User: How does a small protein grip a surface where greasy and aromatic side chains lie among hydroxyls and charges? The target is HybE, a [NiFe]-hydrogenase assembly chaperone from Methylocystis echinoides, and the binder is a 73-residue minibinder.

Target sequence: MNDDAARAIGAQLAEIYRRIWTVSMRDVPICNAALEVEAVGFRAYGRAAVGIVLTPWFMNLVIVDSVRESNLPAGIGAMTSVALPAGEVECVGAWLDGFGLLRACSLFSPMFDFAEMAVARTVAEEAMKALFVRPPGSESPDSPAGVGRRALLTGRLRHDEEILS

Starting binder: SRNYYYPPISEETKEKLKEWLKEHGLDASDEEVEKLFRLPNIESFIDQVVAQKYDLTSEDVKELYEIVKEYFQ

Predicted structure:
Amino acid sequence: MNDDAARAIGAQLAEIYRRIWTVSMRDVPICNAALEVEAVGFRAYGRAAVGIVLTPWFMNLVIVDSVRESNLPAGIGAMTSVALPAGEVECVGAWLDGFGLLRACSLFSPMFDFAEMAVARTVAEEAMKALFVRPPGSESPDSPAGVGRRALLTGRLRHDEEILS
Amino acid sequence: SRNYYYPPISEETKEKLKEWLKEHGLDASDEEVEKLFRLPNIESFIDQVVAQKYDLTSEDVKELYEIVKEYFQ
């Protein structure tokens, strides 16, 4: 996996979710129609592509392994732990027709706190930055920068709770 | 905000969901249905269903929403 391949995976996911938005999800009560579909910050990390998919009904951290091993999570709702620089993230296995298996961590569900796409995109960009920063070994829990970044992601890194809701 | 606890699903809701799935070509076993209700929120639930069948209309998805919304609230 390299960064160009990871960005291509993000673009592919955005294309698929844009089709789902157009065909199936318009006017469904869980959707914020002020928002669009966008892939944010996809990059290579080890053998995986990691990024955020932003839609009118969710913001998810998404992990896609480039190597399809027989022991990968197989079913809907399978829980696995993914190690990122900021810590471990609990992910749920999902199957996407025409794409295959991915793993996701819900960052926001629903998306009604976002009045416009630019705000949602900025939050996704900041979440990606925070996930790729090592924990407070280099920043004290008492430092303002370390506390702020840690508070943003604390529920997602340890207990699979909402971070920014 | 959402929580990851899973209250017992009523047999009525389970049967309604199975009927809806069959009507839309998404027939599912009891085990497959139970796994869907382990998802963390209604958005993930609906997302997994529509990800398996791209030609569901928004009206179909609204029906699904009505069947399951009480469980996730």

Advisor: It has to cover the nonpolar patches while finding partners for the polar groups it buries. Here the binder's third helix lies against target I20, M25, I30 and F58, and its fourth meets the target loop around V28. Every structure and binding change here is a computed prediction, not an observation.

User: Would binder edit E23K bind better or worse than the starting design, our incumbent?

Advisor: Far worse, by prediction, so it is dropped. Neither residue at this first-helix position steadily touches the target. Yet the pose shifts, binder E43 leaves target I30 and P110, and binder Y54 leaves target D97. Local contacts don't explain why.

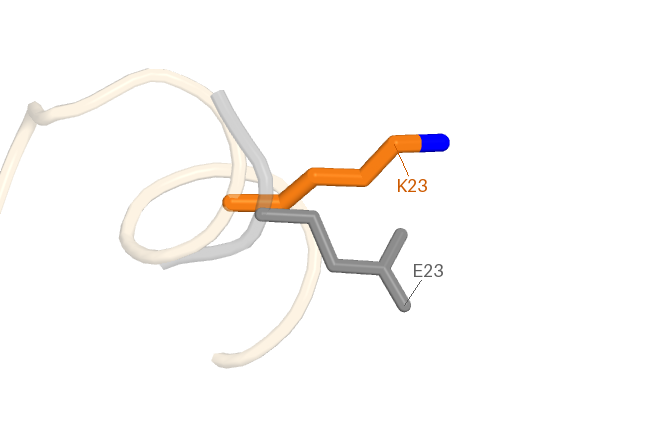
E23K, with the old binder overlaid on the new pose and no target residue near enough to draw; close-ups show old side chains gray, new ones orange and target residues blue. The close-ups each come from a single predicted structure, whose polar contacts are dashed; the text follows the consensus of the predictions, so the two can differ.

User: Is S44Q/A51E worth making?

Advisor: Probably, yes: a gain in binding is predicted, and this mutant becomes the incumbent. In the third helix, S44 has no steady contact, whereas the longer Q44 hydrogen-bonds to target S106 and S109. E51 keeps alanine's contact with target L96 and backbone bond to D97, and adds packing and a hydrogen bond with Y17. Binder N41 also gains bonds to target S109. Reaching these hydroxyls plausibly helps, though neither edit can claim the credit alone.

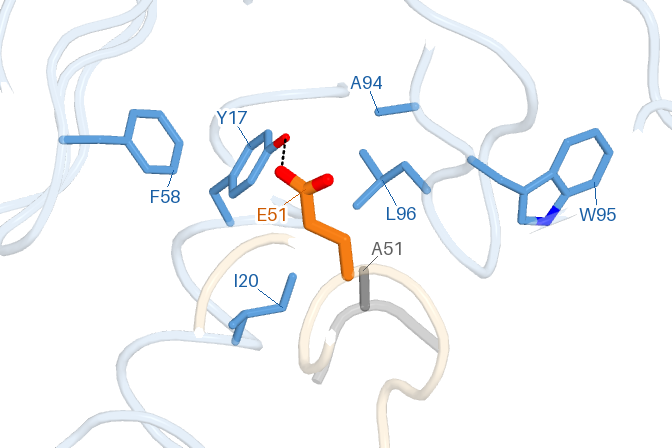
A51E among target Y17, F58 and L96.

User: What does E43A/S58R do to the bound state?

Advisor: It is destabilised in the model, so the incumbent stays. In the third helix, A43 still touches target I30 and P110 but loses S109. In the fourth, R58 keeps the backbone bond to target V23, packs against S24 and R26, and forms a salt bridge with D27. It also brings its positive charge near R26, which may offset that attraction.

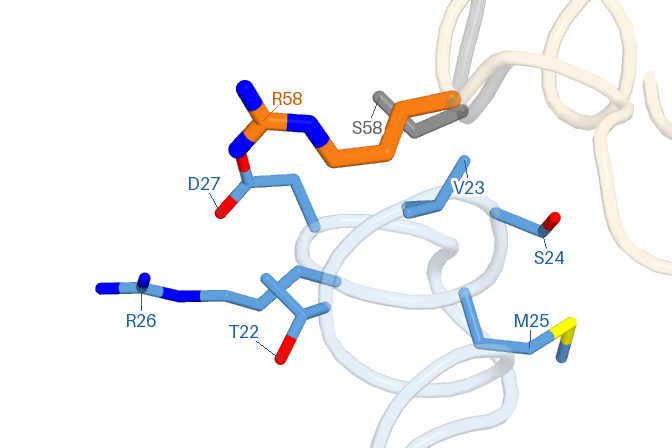
S58R beside target S24, R26 and D27.

User: Is E43A alone better or worse than the incumbent?

Advisor: Far worse, as computed, and it is discarded. Of target I30, S109 and P110, alanine retains only P110. The pose shifts, pulling binder V50 off target I20 and binder E51 off Y17 and L96. Glutamate's longer side chain seems to help seat the helix, and S58R may have cushioned its loss in the previous mutant.

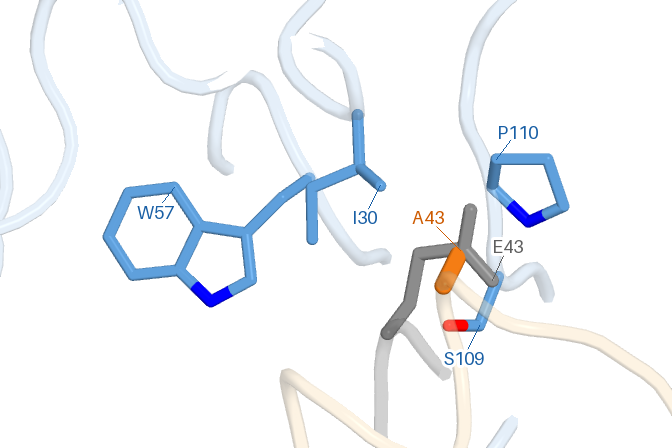
E43A facing target I30, S109 and P110.

User: I'm thinking about N41D. Worth it?

Advisor: Not for binding; little change is expected, and the incumbent stands. In the loop before the third helix, aspartate keeps a hydrogen bond to target S109 but loses the one to its backbone, consistent with having no side-chain donor. Binder E43 gains contact with target W57, perhaps balancing that.

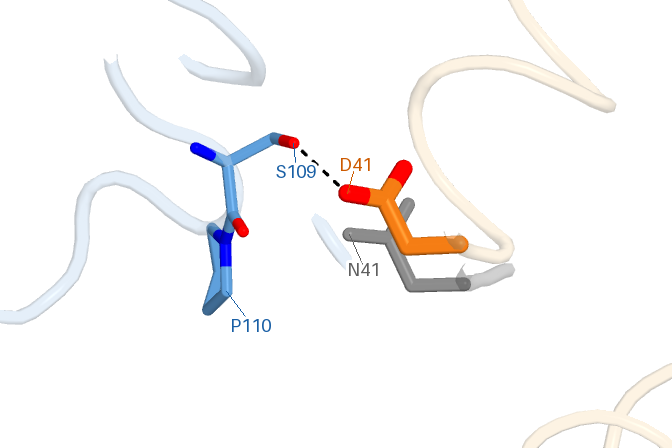
N41D beside target S109 and P110.

User: How does Q52V/L56Q affect the complex?

Advisor: It is strongly destabilised in the prediction, and neither edit is kept. Q52, in the third helix, only grazes target W95 and D97, while L56, in the following loop, bonds to S24 through its backbone. Neither replacement holds a steady contact. The pose moves, and binder N41 and Q44 lose bonds to target S109 and S106, respectively. Leucine may help shape the loop, but the edits aren't separated.

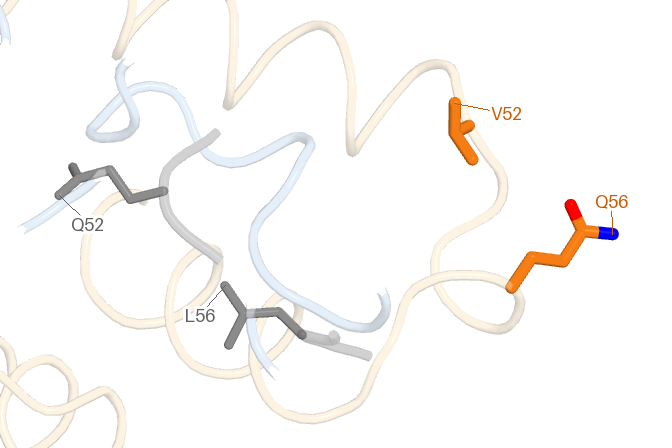
Q52V/L56Q, with the old binder overlaid on the new pose and no target residue near enough to draw.

User: Would E43F bind better or worse?

Advisor: Much worse, the model says, so E43 stays. Phenylalanine touches the same target I30, S109 and P110, while binder N41 loses a bond to S109. That hardly explains so large a drop. With alanine also faring badly, I infer that this position needs reach together with flexibility or a polar tip.

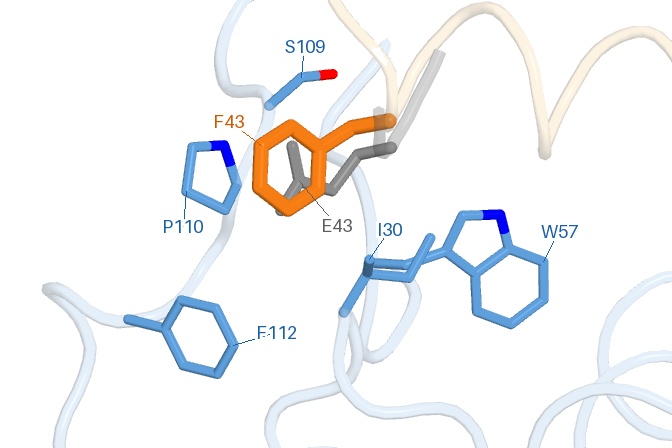
E43F among target I30, W57, S109 and P110.

User: Is Q44S/V50L worth a try?

Advisor: Probably not; binding is predicted to fall sharply, and the incumbent remains. Serine gives up the bonds to target S106 and S109, and binder N41 loses its hold on S109. Further along the helix, V50 nestles against target I20 and M25, but leucine touches only M25. Binder Y54 gains a bond to the backbone of target D97. Lost polar contacts and poorer nonpolar fit could both contribute.

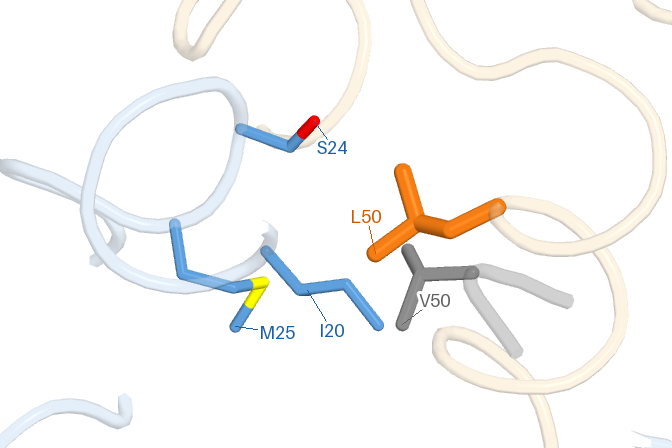
V50L against target I20, S24 and M25.

User: How would you characterise the impact of D47N?

Advisor: The modelled bound state is stabilised, making this the new incumbent. Both residues, midway along the third helix, hydrogen-bond to target W57 and lie against W57 and F58. Binder Q44 gains a bond to target N60. A neutral amide probably costs less to strip of water beside aromatic rings than a carboxylate does.

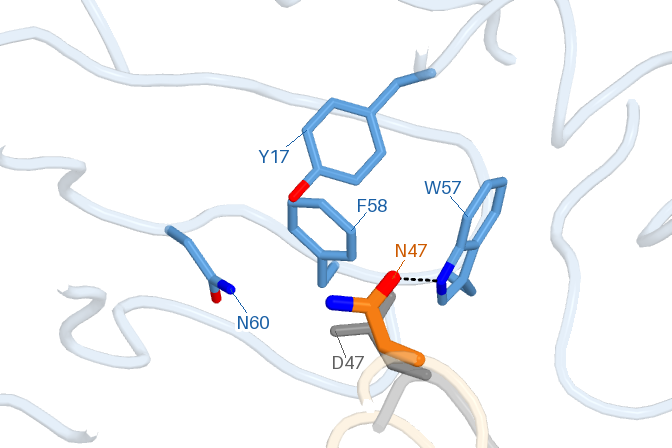
D47N among target Y17, W57, F58 and N60.

User: Does E51A/S58A come out better or worse?

Advisor: Worse, by prediction, so it isn't carried forward. A51 retains target L96 and the D97 backbone bond but loses Y17, and binder N47 stops packing on target W57. Position 58 trades a bond to the backbone of target R26 for a backbone bond with V23. Either edit could be responsible.

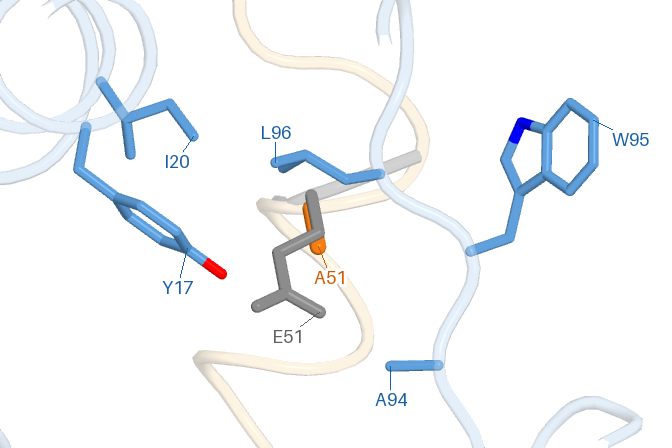
E51A near target Y17 and L96.

User: Any value in L56W/T57F?

Advisor: Probably none; a steep fall in binding is predicted, and both are dropped. In the incumbent's loop, L56 bonds through its backbone to target S24, and T57 brushes V23 and S24. The mutant cannot be placed reliably, so its contacts are unknown. The bulky rings may crowd this turn.

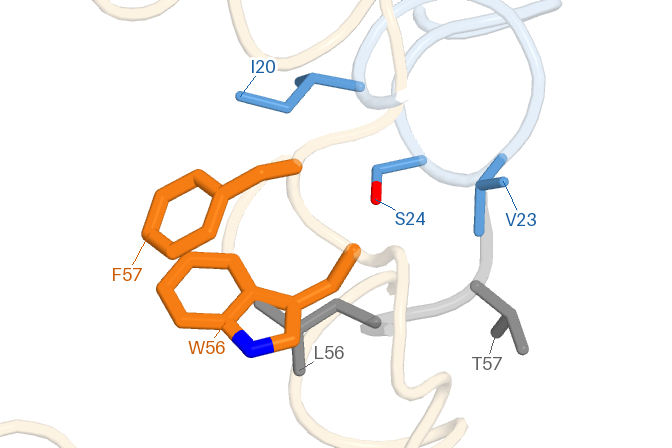
L56W/T57F overlaid on the earlier pose, near target I20, V23 and S24.

User: What happens to the bound state with I42S/V50N?

Advisor: It is greatly destabilised, as computed, and the incumbent holds. In the third helix, I42 skims target I30 and V50 sits against I20 and M25. The mutant has no trustworthy pose. An amide would suit that greasy patch poorly, though losing isoleucine might also weaken the binder's fold.

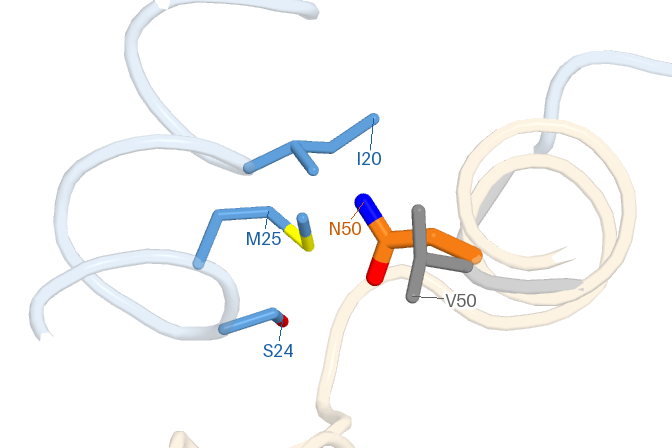
V50N overlaid on the earlier pose, near target I20, S24 and M25.

User: Would N41D/Y54P bind better or worse?

Advisor: Better, the prediction says, and it becomes the incumbent. D41 preserves the bond to target S109. Just past the third helix, P54 gives up tyrosine's contact with target R19, keeps I20 and D97, and gains a backbone bond to S24. Proline may fix the turn in a useful shape. N41D was neutral in an earlier background, which points toward Y54P without isolating it.

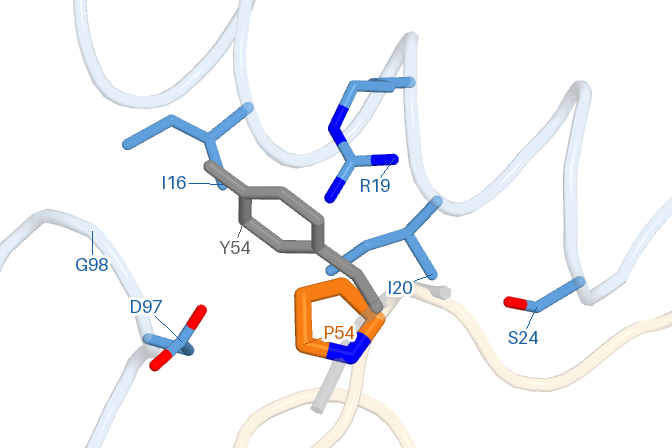
Y54P among target R19, I20, S24 and D97.

User: Is I42M/E51K worth making?

Advisor: Probably not; binding is expected to drop a long way, so it is set aside. M42 rests on target I30 more fully than isoleucine does. K51 keeps target L96 and the D97 backbone bond but loses Y17, and binder N47 loses its packing on target W57. Lysine cannot accept a hydrogen bond from tyrosine, but methionine may share the blame.

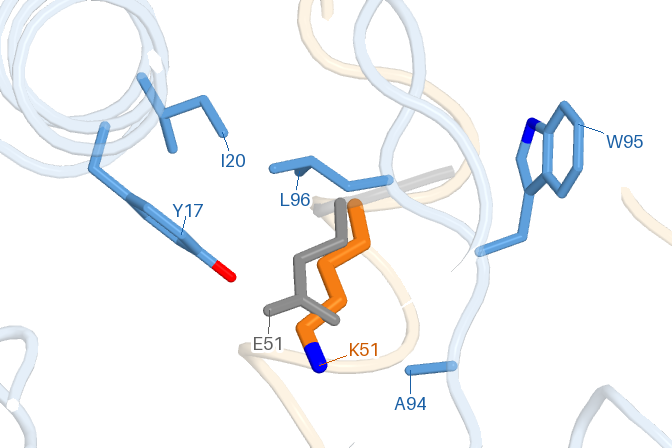
E51K near target Y17 and L96.

User: How does D41A/E43Q affect the bound state?

Advisor: It is severely destabilised in the model, and the incumbent stays. D41 bonds to target S109, and E43 lies against I30, W57, S109 and P110. No dependable pose emerges for the mutant. Alanine cannot make that side-chain bond, and glutamine keeps glutamate's length without its charge; either change might matter.

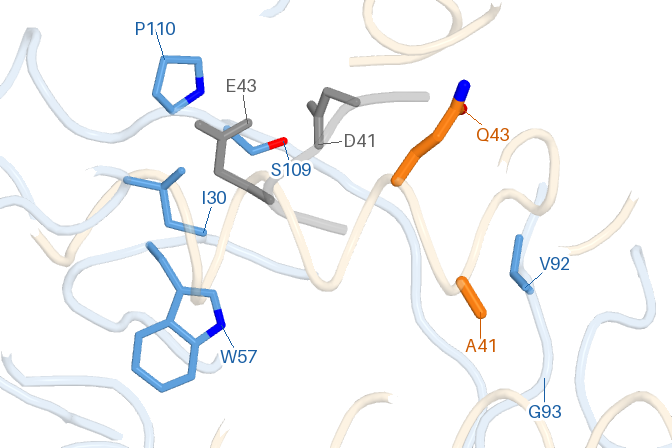
D41A/E43Q overlaid on the earlier pose, near target I30, W57, S109 and P110.

User: Is E51A/Y65W better or worse?

Advisor: Neither; predicted binding is about the same, so it isn't adopted. A51 loses target Y17, but binder N47 now bonds to Y17 while losing its packing on W57, and binder Q48 touches target A94. In the fourth helix, W65 keeps target P29 and loses I30. These changes may cancel, and E51 appears replaceable in this setting.

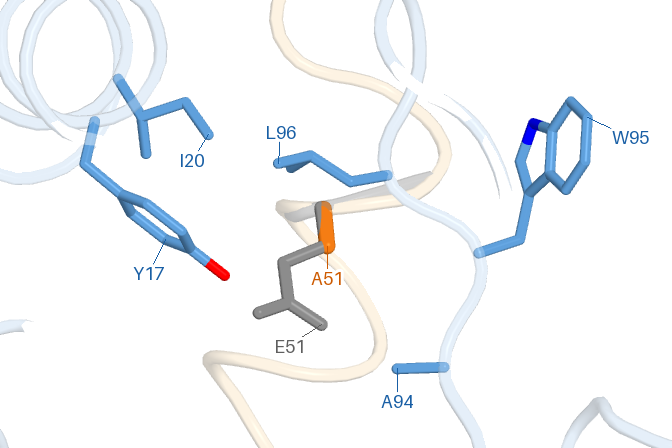
E51A near target Y17, A94 and L96.

User: Which design is best overall, and what does this target want?

Advisor: The best carries N41D/S44Q/D47N/A51E/Y54P. It is predicted to bind far better than the start, with a confidently modelled interface.

Final binder: SRNYYYPPISEETKEKLKEWLKEHGLDASDEEVEKLFRLPDIEQFINQVVEQKPDLTSEDVKELYEIVKEYFQ

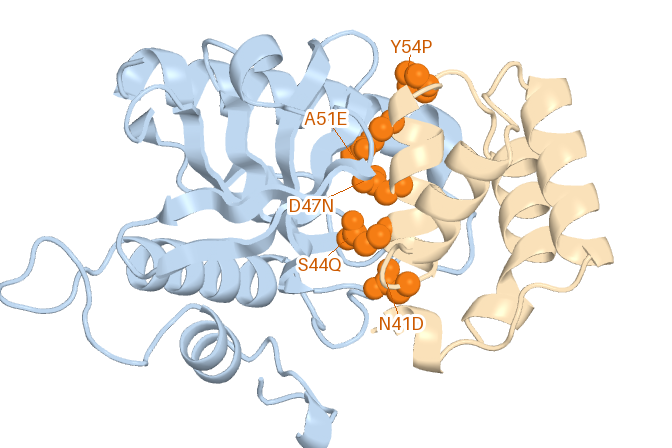
The final complex, with the target pale blue, the binder pale orange and side chains changed from the start as orange spheres.

The predictions favor a third helix with nonpolar I46 and V50 covering target I20, M25 and I30, and polar side chains around them. That means glutamate at binder position 43 against target I30 and P110, glutamine at 44 reaching N60 and S106, and a neutral amide at 47 beside W57 and F58. Asparagine or aspartate at binder 41 serves target S109, and glutamate at 51 reaches Y17, though other contacts may substitute. Beyond the helix, they favor binder P54 and L56 with their backbones at target S24, and retain V61, K62 and Y65 along target D27 to I30.

They disfavor alanine or phenylalanine at binder 43, and lysine at 23 despite its lack of target contact. On weaker evidence from paired edits, they also disfavor leucine or asparagine at 50, lysine at 51, and glutamine or bulky rings in the loop around 56.